The binder covers two adjoining surfaces of its target, a DYW domain-containing protein from Pentapetalae. One is helical, with tryptophan, valine and methionine set among lysines and arginines. The other is made of strands and loops, with exposed aromatic side chains and backbone groups available for hydrogen bonding.

Target sequence: MEKIRDAGAYVSMSNIYAATGQWERVGKVKKAMRERGIRKVTAYSWVEINHKTHVFTVNDKSHPESAKIMNKIDTLAKEMEKEGYKPDISCALHNEDEEIKVESLKYHSERLAIAFALIGTPEGSPIVVMKNLRACTDCHAAIKVITKIVGREIIVRDSSRFHHFRDGLCSCGDFW

The starting design is a three-helix minibinder of 63 residues: PSEEELNRRLRPIMERMMRILREKPEYEEKFDEFMELVSEADQEFFKILLDIMEEILELIENQ

The predicted pose of the binder on its target:
């Protein structure tokens, strides 16, 4: 008992020291990034379905169900157009052609996460999406329209607050 | 590596992070800081951060 306990304590202490060293490396990278002024804004969104986390970034084709997700997005985009949704290209960060900017908005991380959740959850159930950054104005408007089309509640927790989307409206009153 | 490849690596890393948080919520602040750095990093620093986090996760998972 004592020998086993002592060996386990030494292994645990060794792993703690090794992990501390790796966290120090993260701190050094943070310092280097700040010193070089490196700043790239990458949004991530995720959903938990059946105790499994599914993570997306912009135009993420790496998910096993990517083809179904992209098809769902394209179908929703057509229905959203019929509902009068107009993309707000001010949310596109690149100095690209307008057509490329409009197309890119369809594949923002929260749009991918929502599309996957629509495919992978029972009708009528609420959808909960997490995002590491504030929802952009285009995606906020798009999600309102999506709730009208699909008749489901969508809850987005972004960096600022929870947004409860239902029946074309958001609980934030369009202020976030 | 391309940005697409790096994002593909990130998915399983986040899945492991969320699994760890269910049992060890004390890592939440550090994992949140990591995700902030990843969102701000260029491709060079993005790769470095992923390499470091894979080592951290392995150490935590072997505790």
């Amino acid at each position: 008992m004592e020998k086993i306990r002592d060996a386990g304590a030494y292994v645990s202490m060794s792993n703690i020291y090794a992990a501390t060293g790796q966290w120090e490396r993260v701190g050094k990278v943070k310092k280097a990034m700040r010193e070089r002024g490196i700043r790239k804004v990458t949004a991530y969104s995720w959903v938990e379905i059946n105790h499994k986390t599914h993570v997306f970034t912009v135009n993420d084709k790496s998910h096993p169900e990517s083809a179904k997700i992209m098809n769902k997005i394209d179908t929703l985009a057509k229905e959203m157009e019929k509902e009068g949704y107009k993309p707000d290209i001010s949310c596109a960060l690149h100095n690209e052609d307008e057509e490329i900017k409009v197309e890119s908005l369809k594949y923002h991380s929260e749009r991918l996460a929502i599309a996957f959740a629509l495919i992978g959850t029972p009708e009528g159930s609420p959808i909960v999406v997490m995002k590491n950054l504030r929802a952009c104005t285009d995606c906020h408007a798009a999600i309102k329209v999506i709730t009208k089309i699909v008749g489901r509640e969508i809850i987005v927790r972004d960096s600022s607050r929870f947004h409860h989307f239902r029946d074309g409206l958001c609980s934030c009153g369009d202020f976030w | 590596p391309s940005e697409e490849e790096l994002n593909r690596r990130l998915r399983p890393i986040m899945e492991r992070m969320m699994r760890i948080l269910r049992e060890k919520p004390e890592y939440e602040e550090k994992f949140d800081e990591f995700m902030e750095l990843v969102s701000e990093a260029d491709q060079e620093f993005f790769k470095i951060l992923l390499d470091i986090m894979e080592e951290i996760l392995e150490l935590i998972e072997n505790q």

All structures and binding changes described here are computed, and none has been confirmed by measurement. Each variant is made from the best design so far, called the reference, and compared with it.

Glutamate in place of the binder's Ala41 likely gives a much poorer binder than the reference. Ala41 sits in the loop between the second and third helices, against the target's Met33. The variant has no reliable modelled placement, but a long, charged side chain plausibly fits badly where a methyl group meets methionine.

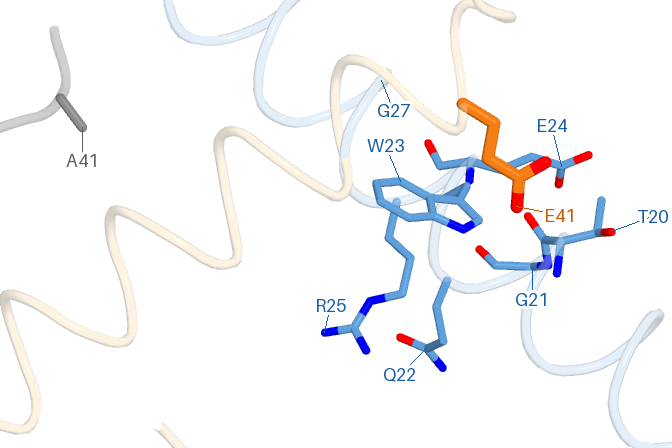
Glutamate in place of Ala41, laid onto the reference pose near target Gln22, Trp23 and Arg25, with the old side chain gray, the new one orange and target residues blue. In every panel, a dashed line is a polar contact in that particular model; the text goes by what most predictions agree on, which may be fewer bonds.

With glutamate in place of Leu37, in the binder's second helix, the computed outcome is strongly negative for binding. The leucine lies against the target's Lys30, and the variant's position is too uncertain to show new contacts. Although glutamate could pair with lysine, nonpolar contact with the lysine's carbon chain may be worth more here.

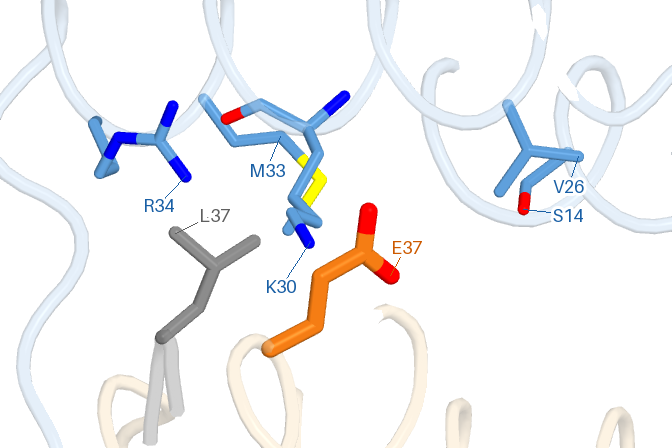
Glutamate in place of Leu37, with target Val26, Lys30, Met33 and Arg34.

Tryptophan in place of the binder's Phe45 leaves the predicted advantage with the reference. From the third helix, phenylalanine reaches target Val29, Ala32, Met33, Arg36 and Ile38. The larger ring may overfill this shallow patch, though no dependable model of the complex shows it.

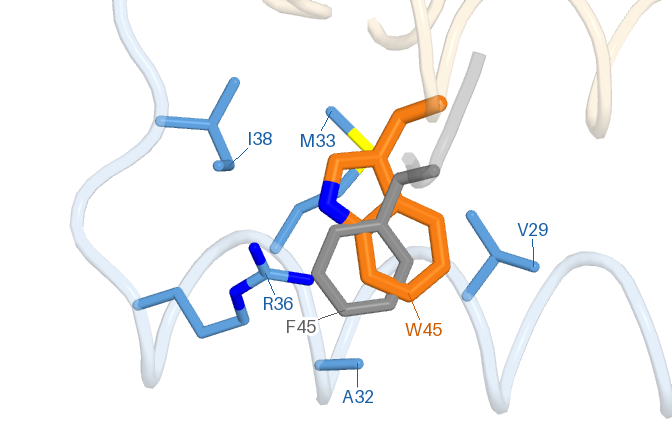
Tryptophan in place of Phe45, with target Val29, Ala32, Met33, Arg36 and Ile38.

Threonine in place of Phe45, together with tyrosine in place of Leu59, likely makes a poorer binder. This shrinks the side chain facing target Met33 and enlarges the one that, late in the binder's third helix, rests on target Ala18 and Ala19. The variant's placement is unresolved, and either mutation could be responsible.

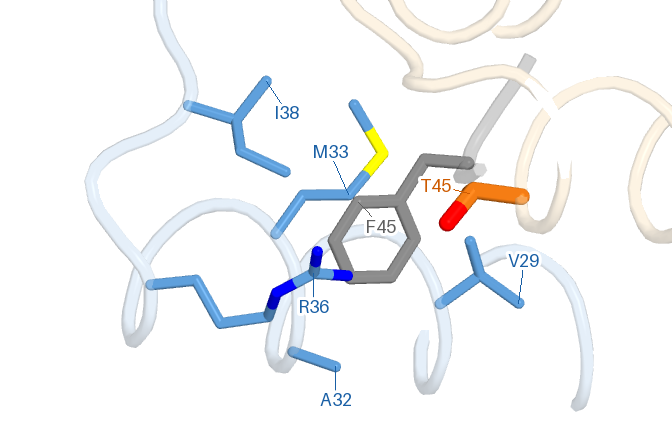
Threonine in place of Phe45, with target Val29, Met33, Arg36 and Ile38.

For leucine in place of Phe45 and valine in place of Ile56, the computed effect on binding is sharply negative. Binder Ile56 lies against target Gln22 and Trp23, so both mutations trim nonpolar contacts of the third helix. Lost packing is a possible cause, but the model is too uncertain to confirm it or divide the blame.

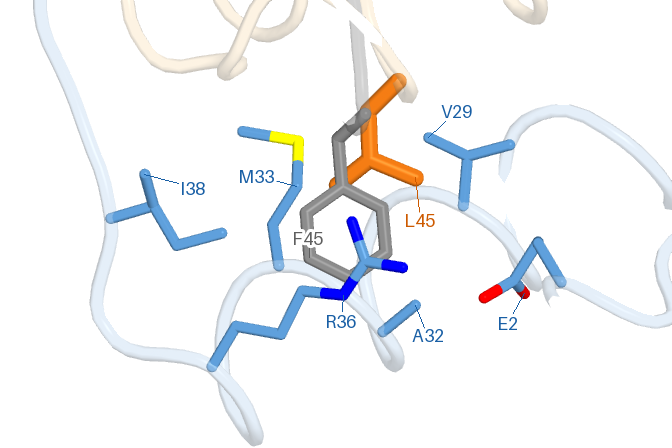
Leucine in place of Phe45, with target Val29, Met33, Arg36 and Ile38.

Tryptophan in place of the binder's Leu37 gives the reference the advantage in predicted binding. No trustworthy arrangement emerges to replace the leucine's contact with target Lys30. The penalty is smaller than with glutamate, which suggests that the site prefers a nonpolar side chain of moderate size.

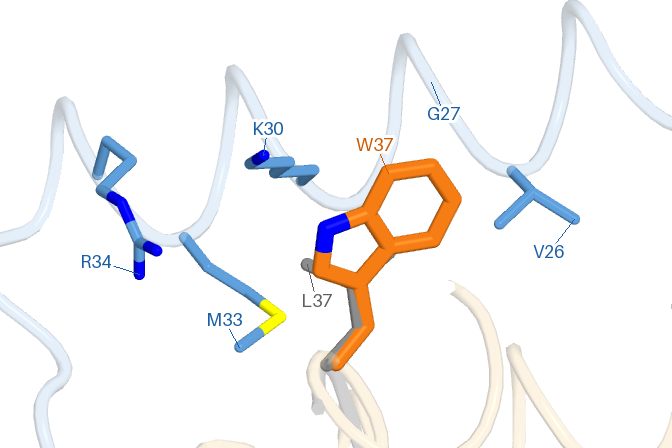
Tryptophan in place of Leu37, with target Val26, Lys30, Met33 and Arg34.

Valine in place of Leu10, in the first helix, likely yields a poorer binder. The leucine meets the ring of target Tyr44. Valine is shorter and less suited to a helix, and either property could matter, since the variant cannot be placed with confidence.

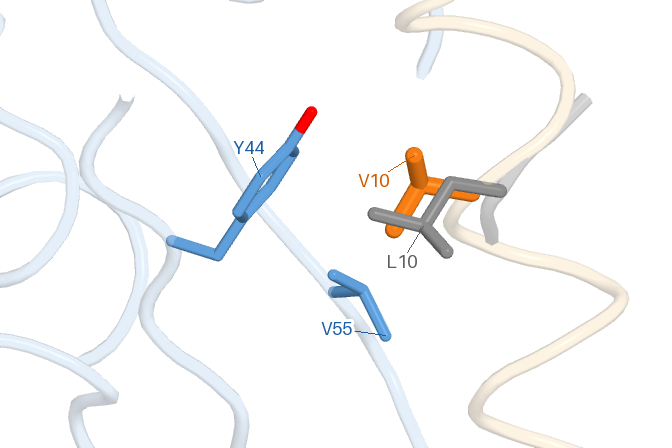
Valine in place of Leu10, with target Tyr44 and Val55.

Aspartate in place of the binder's Ala41 is computed to be strongly negative for binding. As with glutamate, the model does not settle on a credible complex. Shortening the acid is no remedy, so the inference is that a carboxylate is unwelcome where alanine touches target Met33.

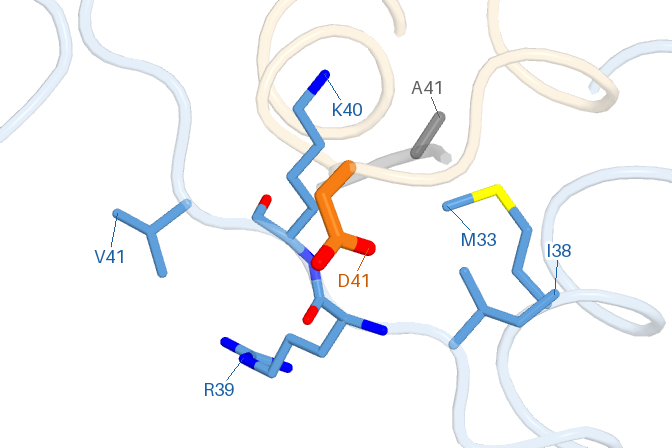
Aspartate in place of Ala41, laid onto the reference pose beside target Met33, Ile38, Arg39 and Lys40.

Methionine in place of the binder's Asp32 gives the variant a large predicted advantage, and it becomes the reference. The aspartate, in the second helix, has no lasting contact with the target, whereas methionine reaches target Trp46 and Arg157. A flexible nonpolar chain suits both the indole ring and the arginine's carbon stem, which probably explains the gain. In the binder's first helix, Glu15 also gains hydrogen bonds to target Thr53, and Met18 comes to rest against target Glu48.

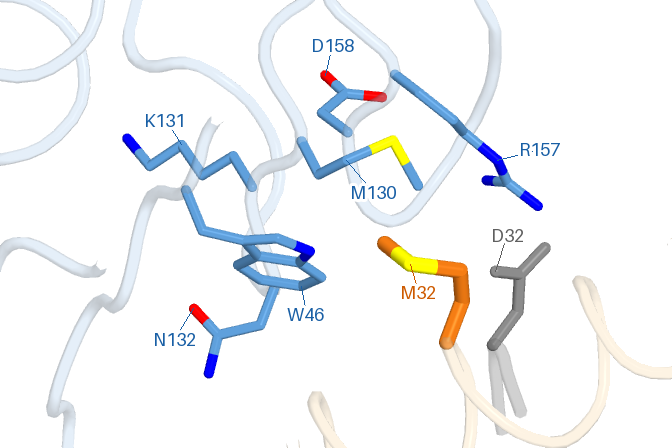
Methionine in place of Asp32, with target Trp46, Met130 and Arg157.

Valine in place of Met18 likely makes a much poorer binder than this new reference. The methionine spans target Trp46, Glu48 and Thr53, which valine only grazes, and binder Glu15 loses its hydrogen bonds to target Thr53. The first helix appears to need a long side chain here to reach the strands.

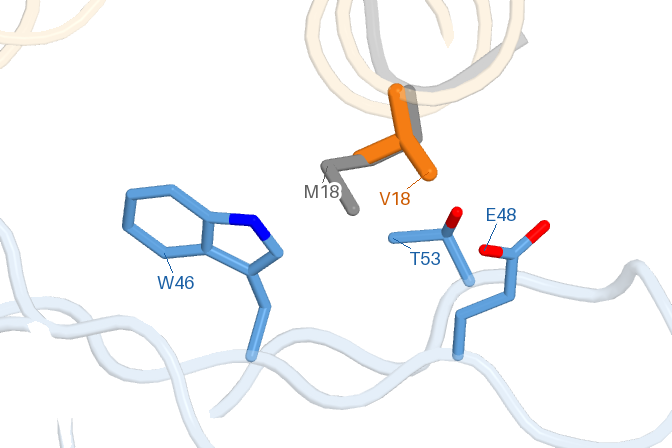
Valine in place of Met18, with target Trp46, Glu48 and Thr53.

With methionine in place of Phe46, in the binder's third helix, the computed outcome is flat for binding, and the reference stays. Either side chain only brushes target Tyr44, so the position seems peripheral. Binder Leu37 and Ile52 pick up contacts with target Met33 and Val26, respectively. The hydrogen bonds from binder Glu15 to target Thr53 disappear here too, so their loss need not bring a net penalty.

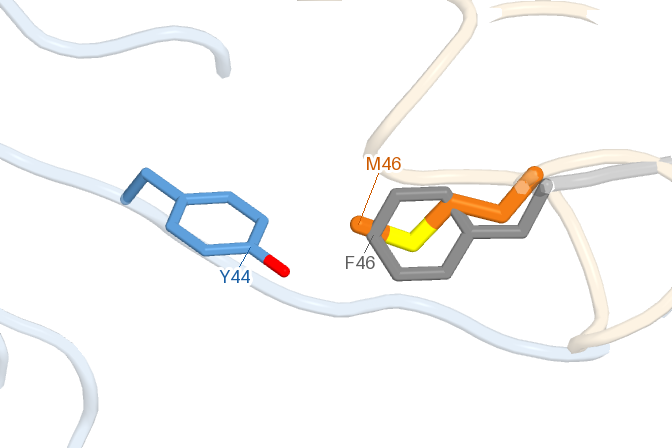
Methionine in place of Phe46, with target Tyr44.

Aspartate in place of Phe45, with alanine in place of Leu59, wins the predicted advantage, and both are carried forward. Aspartate gives up much of the ring's nonpolar contact but still touches target Met33 and forms a salt bridge with target Arg36, which binder Glu44 relinquishes. Alanine keeps only the contact with target Ala19, and binder Asn62 loses a hydrogen bond to target Asn15. Elsewhere, binder Tyr27 meets target Trp23, and binder Ser39 adds hydrogen bonds to target Thr42 and Asn132. Charge pairing may offer something that the uncharged replacements for Phe45 could not, but those were tested before Met32 was present, and neither mutation here is tested alone.

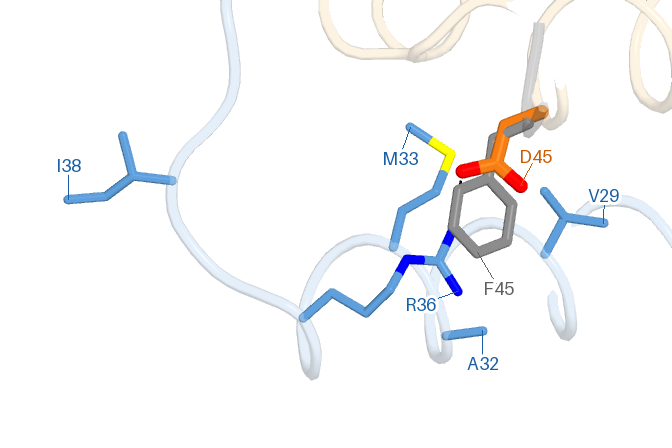
Aspartate in place of Phe45, with target Val29, Met33, Arg36 and Ile38.

Isoleucine in place of Met35 and aspartate in place of Glu36, both in the second helix, likely give a poorer binder. Isoleucine still touches target Trp46 and Asn132 but loses the methionine's contact with target Tyr44 and its backbone hydrogen bond to Asn132. Either acid at binder position 36 is marginal to the interface. Binder Ser39 moves against target Thr42 and Tyr44 while losing its side-chain bond to Thr42, and binder Glu15 loses its bonds to target Thr53. The contacts point toward the isoleucine, although the pair cannot be separated.

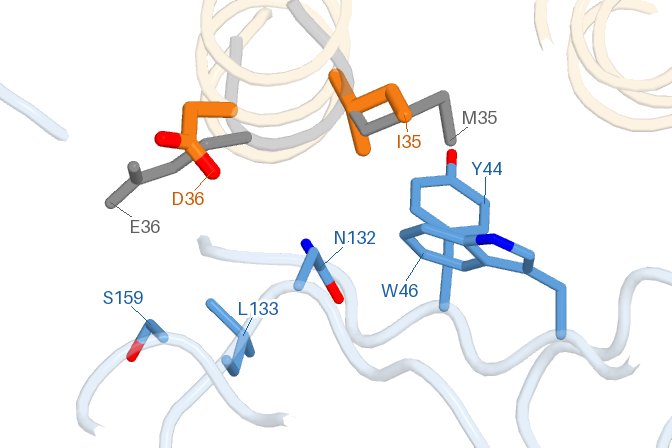
Isoleucine in place of Met35 and aspartate in place of Glu36, with target Tyr44, Trp46 and Asn132.

For proline in place of Ser39 and histidine in place of Glu55, the computed result is heavily negative for binding. Binder Ser39, near the end of the second helix, makes a backbone-to-backbone hydrogen bond with target Thr42. Binder Glu55, in the third, bonds to target Gln22 and pairs with target Arg25. Proline lacks an amide hydrogen and histidine lacks the negative charge, so both sites could suffer, but the variant has no reliable placement to inspect.

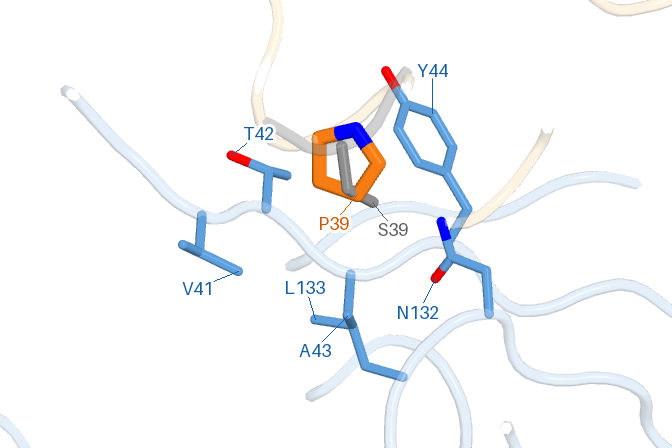
Proline in place of Ser39, with target Thr42, Tyr44, Asn132 and Leu133.

Asparagine in place of the binder's Ser39 leaves a large predicted advantage with the reference. It still bonds to the backbone of target Thr42 and touches target Leu133, but the backbone-to-backbone bond and the bond to target Asn132 are gone. Binder Glu15 and Met18 also lose interactions with target Thr53 and Glu48, although binder Asp45 gains one with target Val29. The larger side chain may hold the two backbones apart.

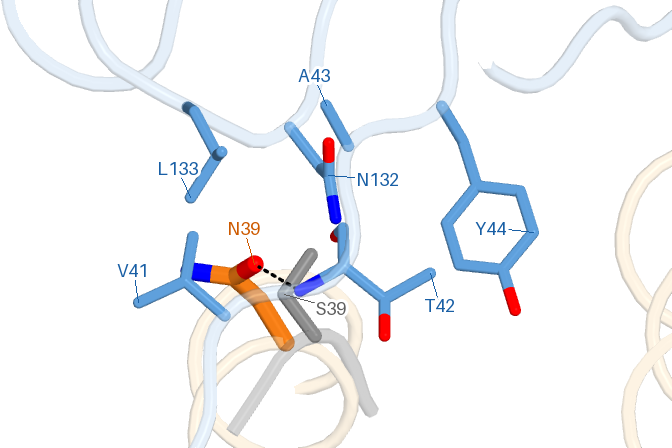
Asparagine in place of Ser39, with target Thr42, Asn132 and Leu133.

Asparagine in place of Met32 likely makes a much poorer binder. The contacts with target Trp46 and Arg157 vanish, as do the hydrogen bonds from binder Glu15 to target Thr53 and from binder Met35 to target Asn132. Neutral asparagine fails to engage just as the original aspartate does, so methionine's benefit seems to come from reach and nonpolar surface, beyond the removal of a charge.

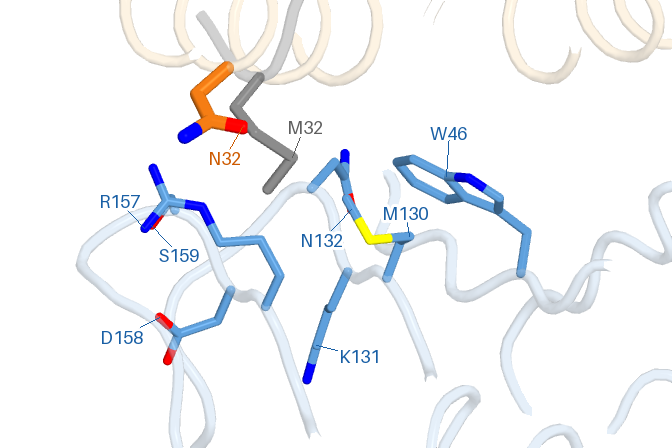
Asparagine in place of Met32, with target Trp46, Met130 and Arg157.

Glycine in place of the binder's Ser39 is computed to be positive for binding, and this variant becomes the reference. Glycine gives up all of the serine's side-chain interactions yet keeps the backbone-to-backbone bond with target Thr42. Binder Met32 now also reaches target Met130, while binder Met35 loses some contact with target Asn132. Taken with the asparagine result, this suggests that close backbone approach matters more here than side-chain hydrogen bonding.

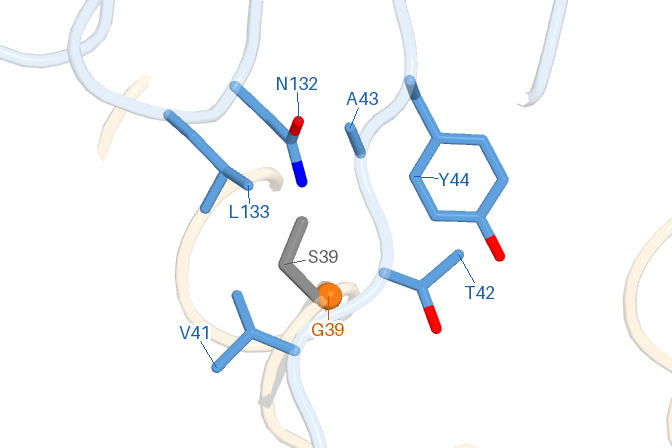
Glycine in place of Ser39, with target Thr42, Asn132 and Leu133.

Phenylalanine in place of Ala41, with tyrosine in place of Glu55, puts the reference far ahead in predicted binding. Phenylalanine still touches target Met33. Tyrosine stays against target Gln22 but loses the hydrogen bond to it and the salt bridge with target Arg25. Binder Tyr27 also lets go of target Tyr17 and Ala18, and binder Glu15 of the target's Thr53 backbone. Crowding in the loop, the lost charge pair, or both could account for the decline.

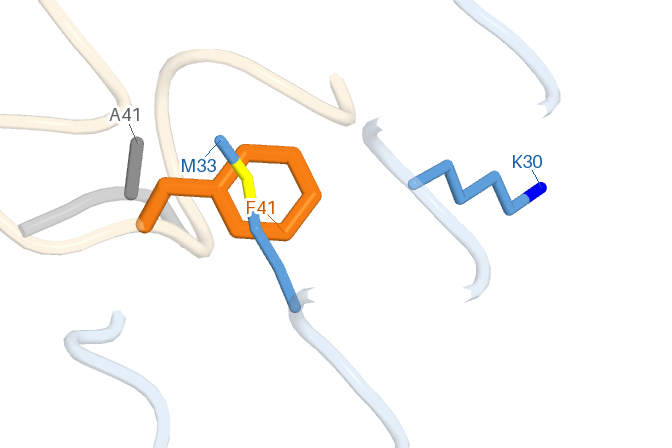
Phenylalanine in place of Ala41, with target Lys30 and Met33.

Histidine in place of Met35, with asparagine in place of Gly39, likely gives a much poorer binder. The mutations put a polar ring where methionine lies across target Tyr44 and Trp46, and a side chain where the backbone approaches target Thr42. The modelled complex is too uncertain to interpret. Asparagine at binder position 39 is already unfavorable alone, so the histidine's share is unknown.

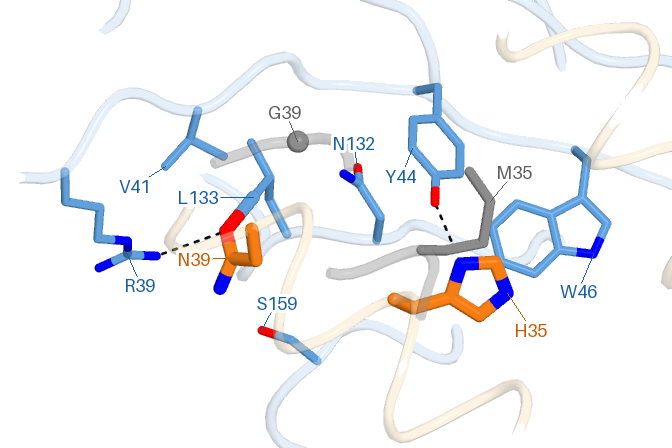
Histidine in place of Met35 and asparagine in place of Gly39, with target Tyr44, Trp46, Asn132 and Leu133.

The best design overall carries methionine in place of Asp32, glycine in place of Ser39, aspartate in place of Phe45 and alanine in place of Leu59. It is predicted to bind far better than the starting design, and its interface is modelled with confidence.

Its sequence is: PSEEELNRRLRPIMERMMRILREKPEYEEKFMEFMELVGEADQEDFKILLDIMEEILEAIENQ

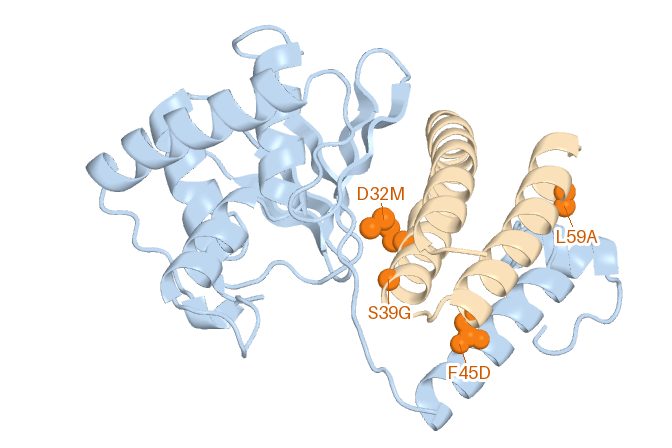
The whole final complex, with the target pale blue, the binder pale orange and the side chains that differ from the start as orange spheres.

On this target's strands, the predictions favor long, flexible, nonpolar side chains around Trp46 and Tyr44. The evidence is clearest for binder Met32 and Met18, with Leu10 also preferred over valine and Met35 supported only by paired mutations. Beside target Thr42, they favor glycine at binder position 39, which preserves the backbone hydrogen bond with no side chain in the way.

On the helical surface, they favor leucine at binder position 37 against target Lys30 and alanine at 41 against target Met33. Binder Tyr27, Phe31, Met53 and Ile56 surround target Trp23 in the best model, though none is tested alone. Acids at binder positions 45 and 55 pair with target Arg36 and Arg25, with the caution that Asp45 is supported only alongside Ala59, and Glu55 only through paired mutations. Binder position 46 accepts methionine as readily as phenylalanine. The predictions argue against acids at binder positions 37 and 41, tryptophan at 37 and 45, valine at 10 and 18, short polar side chains at 32, and anything larger than serine at 39.